# Substitutions in a Minibinder for the Ethylene/Succinate-Forming Enzyme

The target was the bacterial 2-oxoglutarate-dependent ethylene/succinate-forming enzyme.

Target sequence: MPISDRHDPVPAADPYRWAAARLQGGRLAFDRPDGFARALADGFFFVQAPAGLSLDPGDAFARGFYRPRAQGATADPYCGYAGWTEDRLAPREGYFLRKADQVEQFFLESRFWERVFPPALTGQAAAMRGFALDILRAVLAGIDLPPDLWERATGGCLSGRGVYHLTFNHFRPRIRARGLNIHKDSGWVTVLRSIEPGLEVLRDGVWLPITPRPGWFIVNFGCAIEILTRDTATPVAAVAHRVVEQRPRADGGPDRFSYALFVDSSLDAAVSDGLYRYDPAAGLVLATRFEDFLDRILHDTYEEDTHGLYEM

Starting binder sequence: DFDDEDLGELREDPLFRKILKVLKRFEKYSDDDDDDDFGPFFDPGFLSIANKLERRAEDMIAEYRRENS

Backbone model:
Amino acid sequence: MPISDRHDPVPAADPYRWAAARLQGGRLAFDRPDGFARALADGFFFVQAPAGLSLDPGDAFARGFYRPRAQGATADPYCGYAGWTEDRLAPREGYFLRKADQVEQFFLESRFWERVFPPALTGQAAAMRGFALDILRAVLAGIDLPPDLWERATGGCLSGRGVYHLTFNHFRPRIRARGLNIHKDSGWVTVLRSIEPGLEVLRDGVWLPITPRPGWFIVNFGCAIEILTRDTATPVAAVAHRVVEQRPRADGGPDRFSYALFVDSSLDAAVSDGLYRYDPAAGLVLATRFEDFLDRILHDTYEEDTHGLYEM
Amino acid sequence: DFDDEDLGELREDPLFRKILKVLKRFEKYSDDDDDDDFGPFFDPGFLSIANKLERRAEDMIAEYRRENS
């Protein structure tokens, strides 16, 4: 081998160690002393799934919702949900097939869970919602946001008046396209079940691959909490993320899936009409109305390159 | 359809105009046949905002019609 090629970079690339926590007594207990600050600055970290929470119903639904109902002796209760379209539910709820990437999606707001999901999945969804809200409370406590402001600051989501979705993604590996396009989540917190590679997050201008941890949720923050905390001592980042193109698996394993619980503000104008910023001197200040926020997301996503994604 | 109705002075309402503008931009980028390749379904939070704005526009139309019937 020619020695002159040694001008190529030789730095030992240390893997970035994402923050990891357990939810204990209403607080996030991290594996390192700086874990809380890193989790918030990264906008992304791991949280151990609660003991006793079965993820089998969600995993089975993720593998089956897009498949036709099976003919024959055994009916899989998780198949055939592609028939739950927005015509049966509500605009932008239920099954969607995307042309732009590899994903088939199922979006379901909590008001539809009991009607639509098998009971075991409804139970899992409710437990994941409670877990997500406990994480959000732990973050607000850890950044010393006054507790009497939490309900208004979060647009009513902590009292059950928010919008909560369990959303499923199936990745079609035979489609030559990106897996899922670059985005930030718009809301407060997302609790993600993901067990295969392919997720990447943007950190300091670099796309980093995520290695899922069995028994752990991925947790990321959205634009709402980024806006709320921008002027605090501990700003929370809304992490940009994507999923790379999936290929048929060499081991013949199942197609990649993921699913997540999303926590969003109430859209009832009596509860919330926009997103707030916390100013330690002035308290809560309305930063943007929802119509302006949606307009900005559309602009930053579709009309400019994404390097300034969703700055408000 | 918001465009096929006689809405009179409602079309000049600043809030109504803002809502229609935002919804038109949303629909522009949600078209499956669009070459931009960016569907509207990145996350459910902003989809819910679009739903709310549509309902708000419908309510404003209904109110205008009641006041001018």

All structures and outcomes below are computed predictions, unconfirmed by experiment.

## The binder's two helices

Trial 1 introduced V22R+P44F+I49Y. Predicted binding trailed far behind that of the starting design, the first incumbent. Binder Arg22 formed a salt bridge with target Asp295 but gave up valine's contact with Leu294. Binder Pro44 had rested against target Phe107, His165 and Phe262, whereas phenylalanine reached only Phe262. Binder Tyr49 exchanged target Leu267 for Ser186 and Ile297. The lost packing may have outweighed these gains.

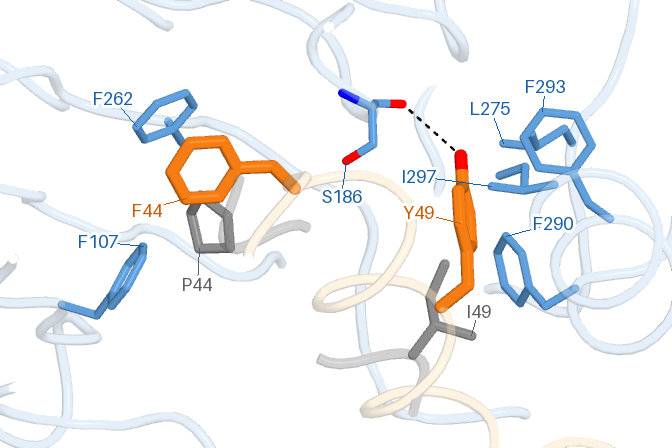
I49Y and P44F near target Phe107, Ser186, Phe262 and Phe293, with old side chains in gray, new ones in orange and target residues in blue. Only one of the repeated predictions is pictured each time, with dashes for its possible hydrogen bonds; the discussion ignores those that don't recur across predictions.

In trial 2, Y29H+I49M+L53I was compared with the incumbent, and its computed binding was judged far worse. Binder Tyr29 had engaged target Tyr302 and Glu303, binder Leu53 had touched target Glu291, and binder Ile49 had occupied a hydrophobic patch of target Leu267, Phe290, Phe293 and Leu294. The variant could not be placed reliably, so its new contacts were unknown.

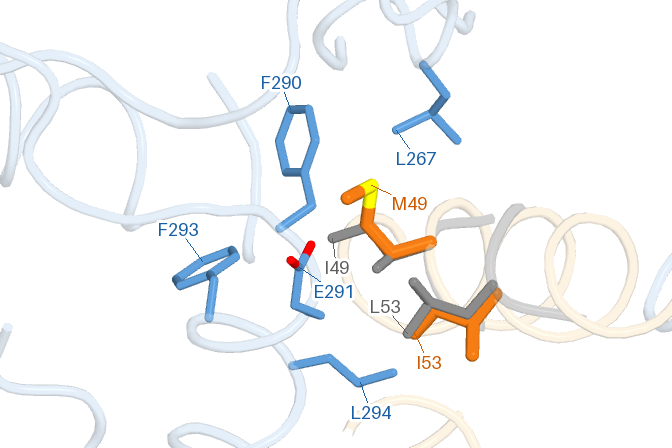
I49M and L53I laid onto the incumbent's pose, beside target Phe290, Glu291, Phe293 and Leu294.

When V22Y+R25H+F41Y was introduced in trial 3, predicted binding was weakened. In the binder's first helix, Tyr22 made additional contacts, but His25 lacked arginine's salt bridges to target Asp295 and Glu303. In the binder's loop, position 41 lost its backbone hydrogen bond to target Arg98. Histidine, shorter than arginine and mostly uncharged, was probably a poor partner for the acidic residues.

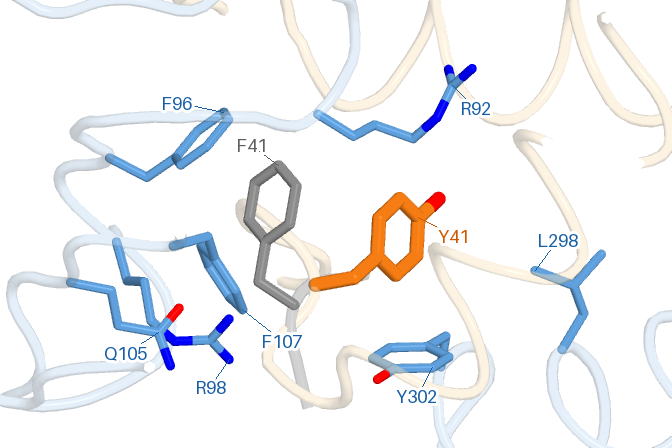
F41Y with target Arg98, Gln105 and Tyr302.

For V22Y+D32W, in trial 4, the modelled affinity declined. Binder Tyr22 touched target Glu291 and Asp295 but this time missed Leu294. In the binder's loop, Trp32 merely grazed target Phe96, Leu97 and Lys99, where aspartate had made no steady contact. Both Tyr22 variants had now fallen behind, suggesting that a large ring suited this site poorly.

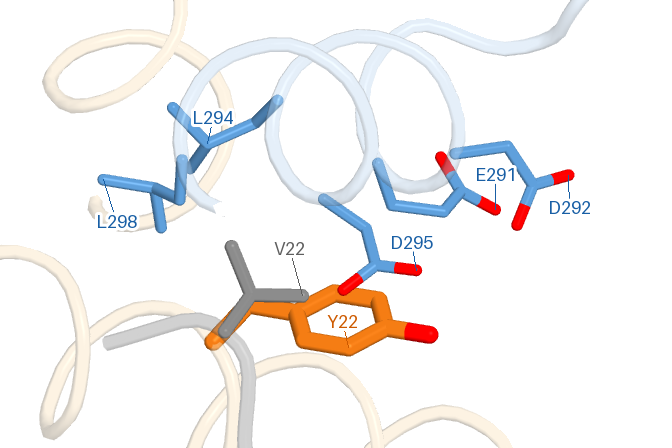
V22Y facing target Glu291, Leu294 and Asp295.

## The surfaces around target Arg92 and Ser186

The D32E+D37I+N51R substitutions of trial 5 severely compromised predicted affinity. Binder position 32 remained without a steady partner, and Ile37 lost aspartate's salt bridge to target Arg178. In the binder's second helix, Asn51 had hydrogen-bonded to target Arg92 and the Pro91 backbone, whereas arginine made no lasting contact. The binder also shifted on the target. Repulsion between the new arginine and target Arg92 may have contributed.

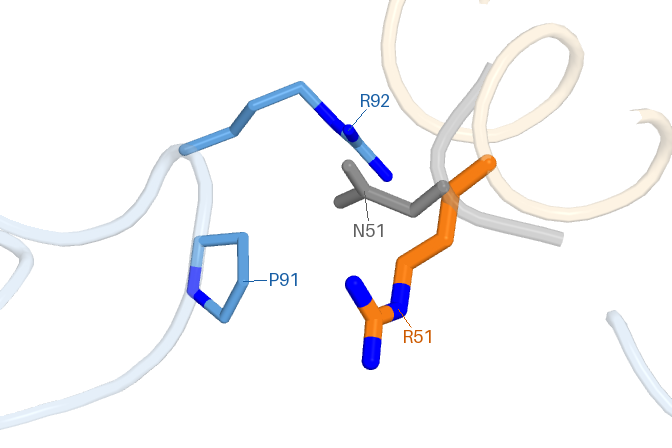
N51R beside target Pro91 and Arg92.

In trial 6, computed binding by V22K+G45R+N51V fell far short of the incumbent's, and no dependable pose emerged. Binder Gly45 had lain close to target Ser186 and Asp264, perhaps with too little room for arginine. Lysine also put a charge where binder Val22 had met target Leu294, and valine lacked the hydrogen-bonding amide of binder Asn51. Any of these could have mattered.

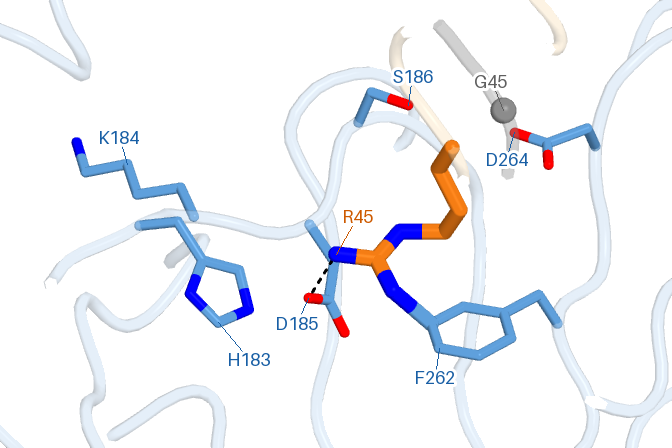
G45R among target Asp185, Ser186, Phe262 and Asp264.

Trial 7 set L47Y+S48F against the incumbent, and its predicted binding was judged much worse. Binder Leu47 had packed against target Arg92 and Phe107, while binder Ser48 had skimmed target Val163, His165 and Leu267. The aromatic rings may have crowded these surfaces, but the variant's placement was too uncertain to tell.

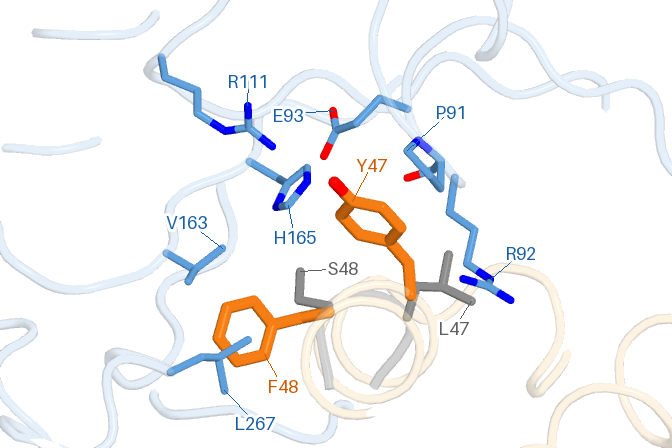
L47Y and S48F laid onto the incumbent's pose, near target Arg92, Val163, His165 and Leu267.

When F26W+D43Q+F46I was introduced in trial 8, modelled binding was left essentially unchanged. Binder Trp26 kept phenylalanine's contacts with target Arg92 and Leu298. Binder Gln43 removed a negative charge near target Asp185 and Asp264 and hydrogen-bonded to the backbone of Lys184 and Ser186. Binder Ile46 retained target Ile297 but lost Ser186 and Leu294. Relief of repulsion may have offset the reduced packing.

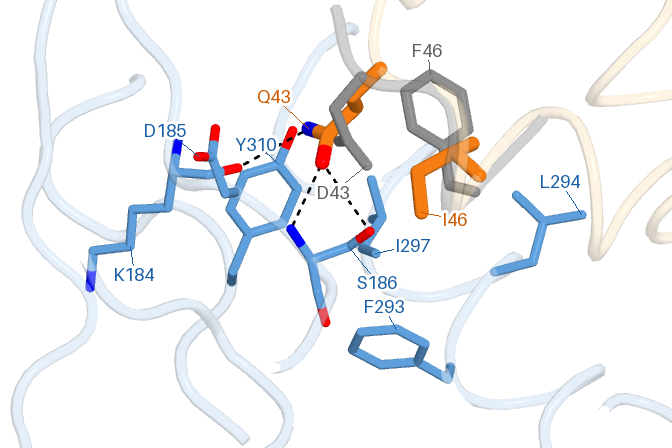
D43Q and F46I with target Lys184, Asp185, Ser186 and Ile297.

## The binder's connecting loop

For V22W+F38L+F41I, in trial 9, the expected affinity declined. Binder Trp22 gained target Glu291 but lost Leu294, again suggesting that a bulky ring fitted poorly. In the loop, Leu38 gave up phenylalanine's packing and backbone hydrogen bond with target Tyr302. Binder Ile41 took over those interactions but lost the backbone bond to target Arg98.

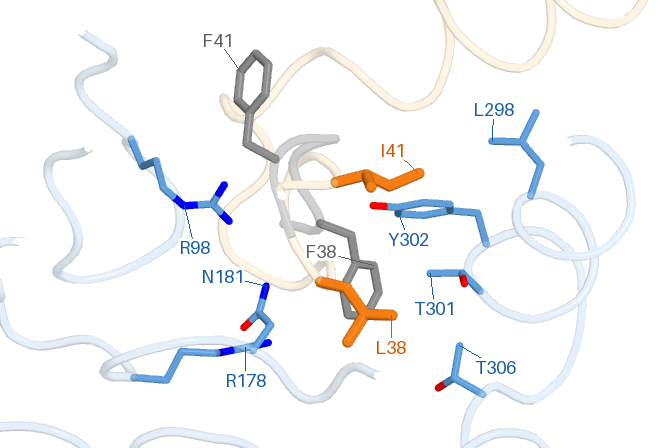
F38L and F41I near target Arg98, Asn181, Thr301 and Tyr302.

The Y29V+F42W substitutions of trial 10 left predicted affinity about the same. Binder Val29 still touched target Tyr302 but lost tyrosine's packing and hydrogen bond with Glu303. Binder Phe42 had met target Asn181 and His183; tryptophan lay against Arg98, Leu180 and His183 and hydrogen-bonded to the histidine. A gain in the loop may have balanced a loss in the helix.

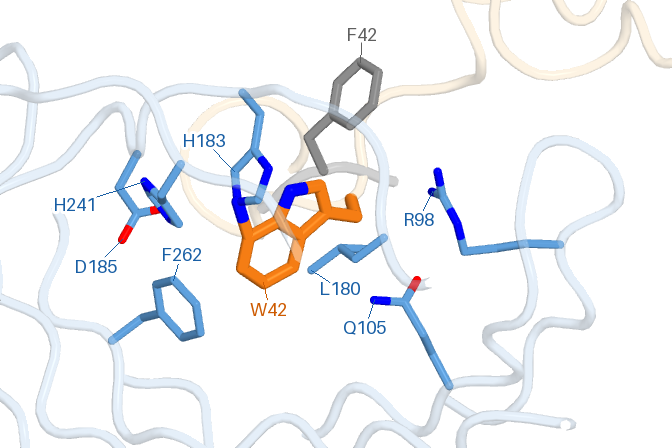
F42W among target Arg98, Leu180 and His183.

In trial 11, modelled binding by P40N+N51W trailed the incumbent's by a wide margin. Binder Pro40 had only brushed target Tyr302, although its ring may have restrained the loop. Tryptophan replaced the small amide with which binder Asn51 had engaged target Pro91 and Arg92. Without a trustworthy pose, the cause of the loss remained open.

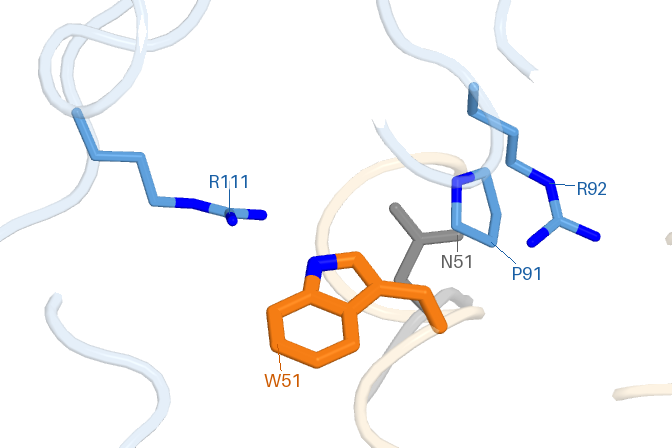
N51W laid onto the incumbent's pose, beside target Pro91, Arg92 and Arg111.

## The target's acidic helix and its surroundings

Trial 12 compared V22K+D37I+E54W with the incumbent, and its computed binding was judged far worse. The substitutions removed the carboxylates through which binder Asp37 and Glu54 had paired with target Arg178 and Arg92, respectively. They also replaced the hydrophobic binder Val22 with a charged residue. These were plausible costs, but the variant had no well-defined position on the target.

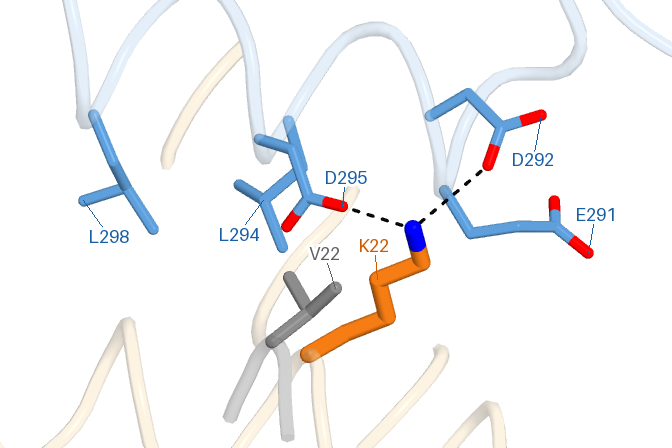
V22K with target Glu291, Asp292, Leu294 and Asp295.

When K18E+F26A was introduced in trial 13, predicted binding was weakened. In the binder's first helix, Lys18 had formed salt bridges with target Asp292 and Asp295, and glutamate placed a like charge beside them. Binder Ala26 kept target Leu298 but no longer reached Arg92. Repulsion and reduced packing were both likely contributors.

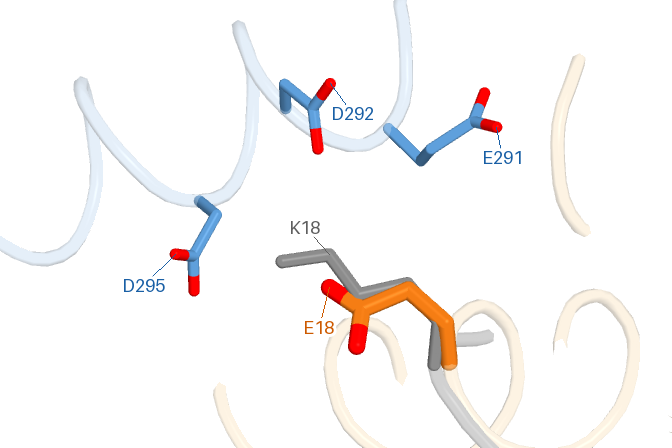
K18E facing target Glu291, Asp292 and Asp295.

For V22I+F42V, in trial 14, the predicted affinity improved. Binder Ile22 kept valine's contacts with target Leu294 and Asp295 and added Glu291, apparently extending the packing without the bulk of a ring. In the loop, Val42 retained target His183 and exchanged Asn181 for Arg98 and Leu180. Binder Lys18 lost its salt bridge to target Asp295, so that bridge seemed dispensable. Neither substitution could be credited alone, and both were carried forward in the new incumbent.

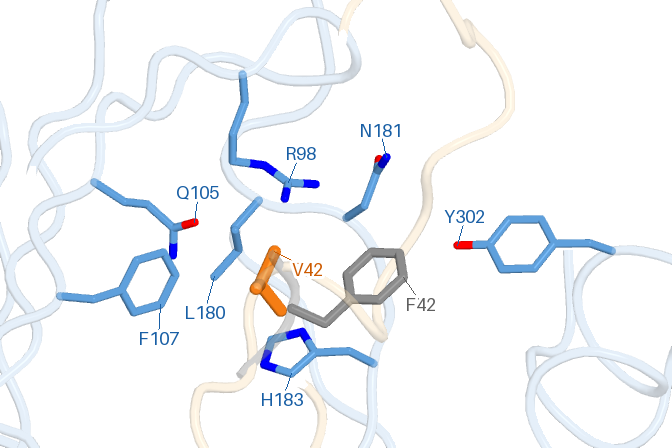
F42V among target Arg98, Leu180, Asn181 and His183.

## The aromatic patches at target Tyr302 and Phe293

The F38N+L47R+I49L substitutions of trial 15 boosted computed affinity. Binder Phe38 had only grazed target Asn181 and Tyr302 in the incumbent. Asparagine packed against target Tyr302, hydrogen-bonded to the Thr301 backbone and bonded to Asn181 through its own backbone, possibly anchoring the loop. Binder Arg47 kept leucine's contacts with target Arg92 and Phe107, presumably through its aliphatic stem. Binder Leu49, like isoleucine, sat against target Phe290, Phe293 and Leu294. All three substitutions joined the incumbent.

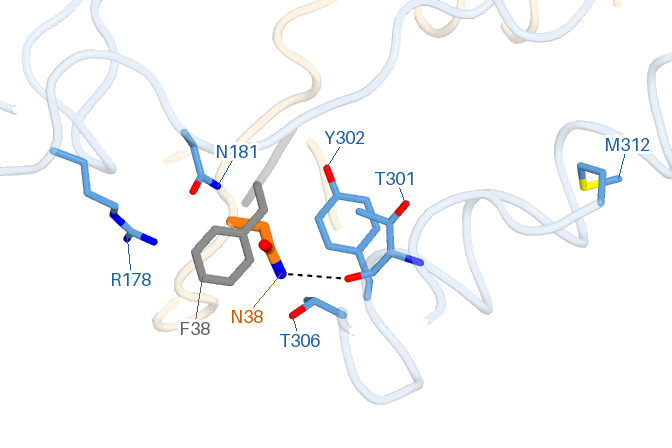
F38N beside target Asn181, Thr301 and Tyr302.

In trial 16, predicted binding by F26Y+R47A+L49G trailed far behind the incumbent's. Binder Tyr26 kept target Arg92 and Leu298 but lost Leu294, and binder Ala47 lost target Phe107. Binder Gly49 left target Phe290 and Phe293 and scarcely reached Leu294. Loss of hydrophobic packing was the likeliest explanation, and glycine may also have destabilized the second helix.

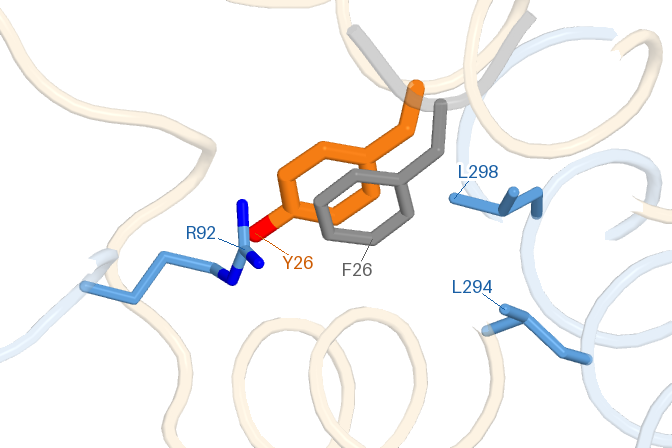
F26Y with target Arg92, Leu294 and Leu298.

Trial 17 weighed Y29A+D32P against the incumbent, and its modelled binding was judged worse. Binder Ala29 kept only a glancing contact with target Tyr302 and lost the hydrogen bond to Glu303. Binder position 32 stayed peripheral, near target Lys99. The Val29 variant had held level without that hydrogen bond, so weaker packing against target Tyr302, or proline's constraint on the loop, may have mattered more.

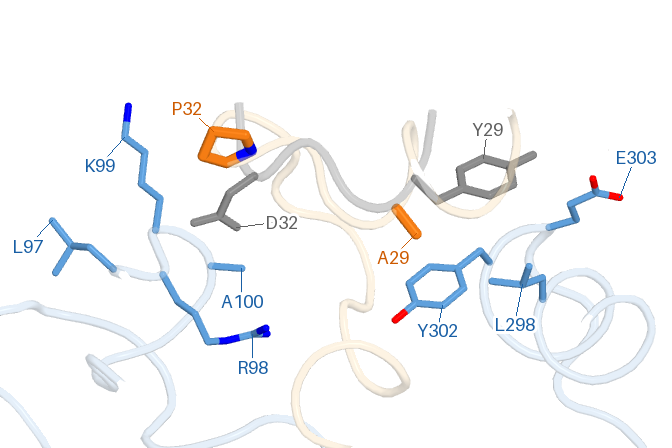
Y29A and D32P near target Lys99, Tyr302 and Glu303.

## The interface as a whole

The best design was that of trial 15, which carried V22I+F38N+F42V+L47R+I49L and was predicted to bind far better than the starting design, with a confidently modelled interface.

Final binder sequence: DFDDEDLGELREDPLFRKILKILKRFEKYSDDDDDDDNGPFVDPGFRSLANKLERRAEDMIAEYRRENS

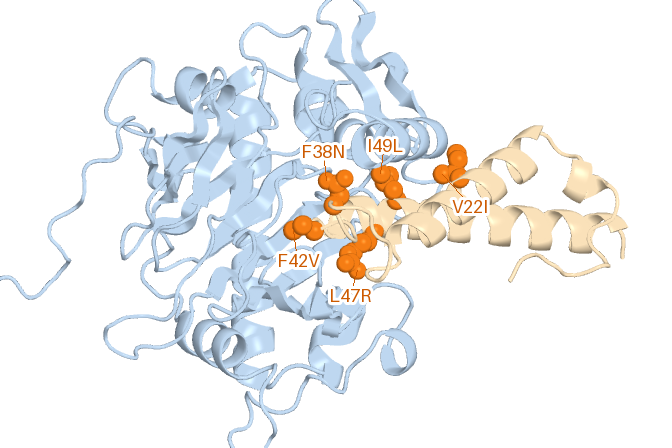
The final complex, with the target in pale blue, the binder in pale orange and side chains that differ from the start as orange spheres.

Because no substitution was tested alone, the preferences at each position are inferences. The predictions favored branched aliphatic residues against the target helix bearing Phe290, Phe293 and Leu294: isoleucine or valine at binder position 22, and leucine or isoleucine at 49. Binder Phe26 extended this packing, with tryptophan apparently tolerated. Positive charges at binder positions 18 and 25 complemented target Asp292, Asp295 and Glu303, and binder position 29 seemed to need enough side chain to rest on target Tyr302.

In and beside the binder's loop, the favored design had a hydrogen-bonding Asn38, an aromatic Phe41 against target Tyr302, a hydrophobic residue at 42 against target Leu180 and His183, and Pro44 against target Phe107, His165 and Phe262. Around target Arg92, it placed the long side chain of binder Arg47, the small amide of Asn51 and the carboxylates of Glu27 and Glu54.

The predictions disfavored binders with charged or aromatic residues at 22, tyrosine, methionine or glycine at 49, added bulk at 44, 45 or 48, or any tested replacement of Asp37, Phe41 or Asn51. They also argued against a negative charge at binder position 18, facing the target's acidic helix.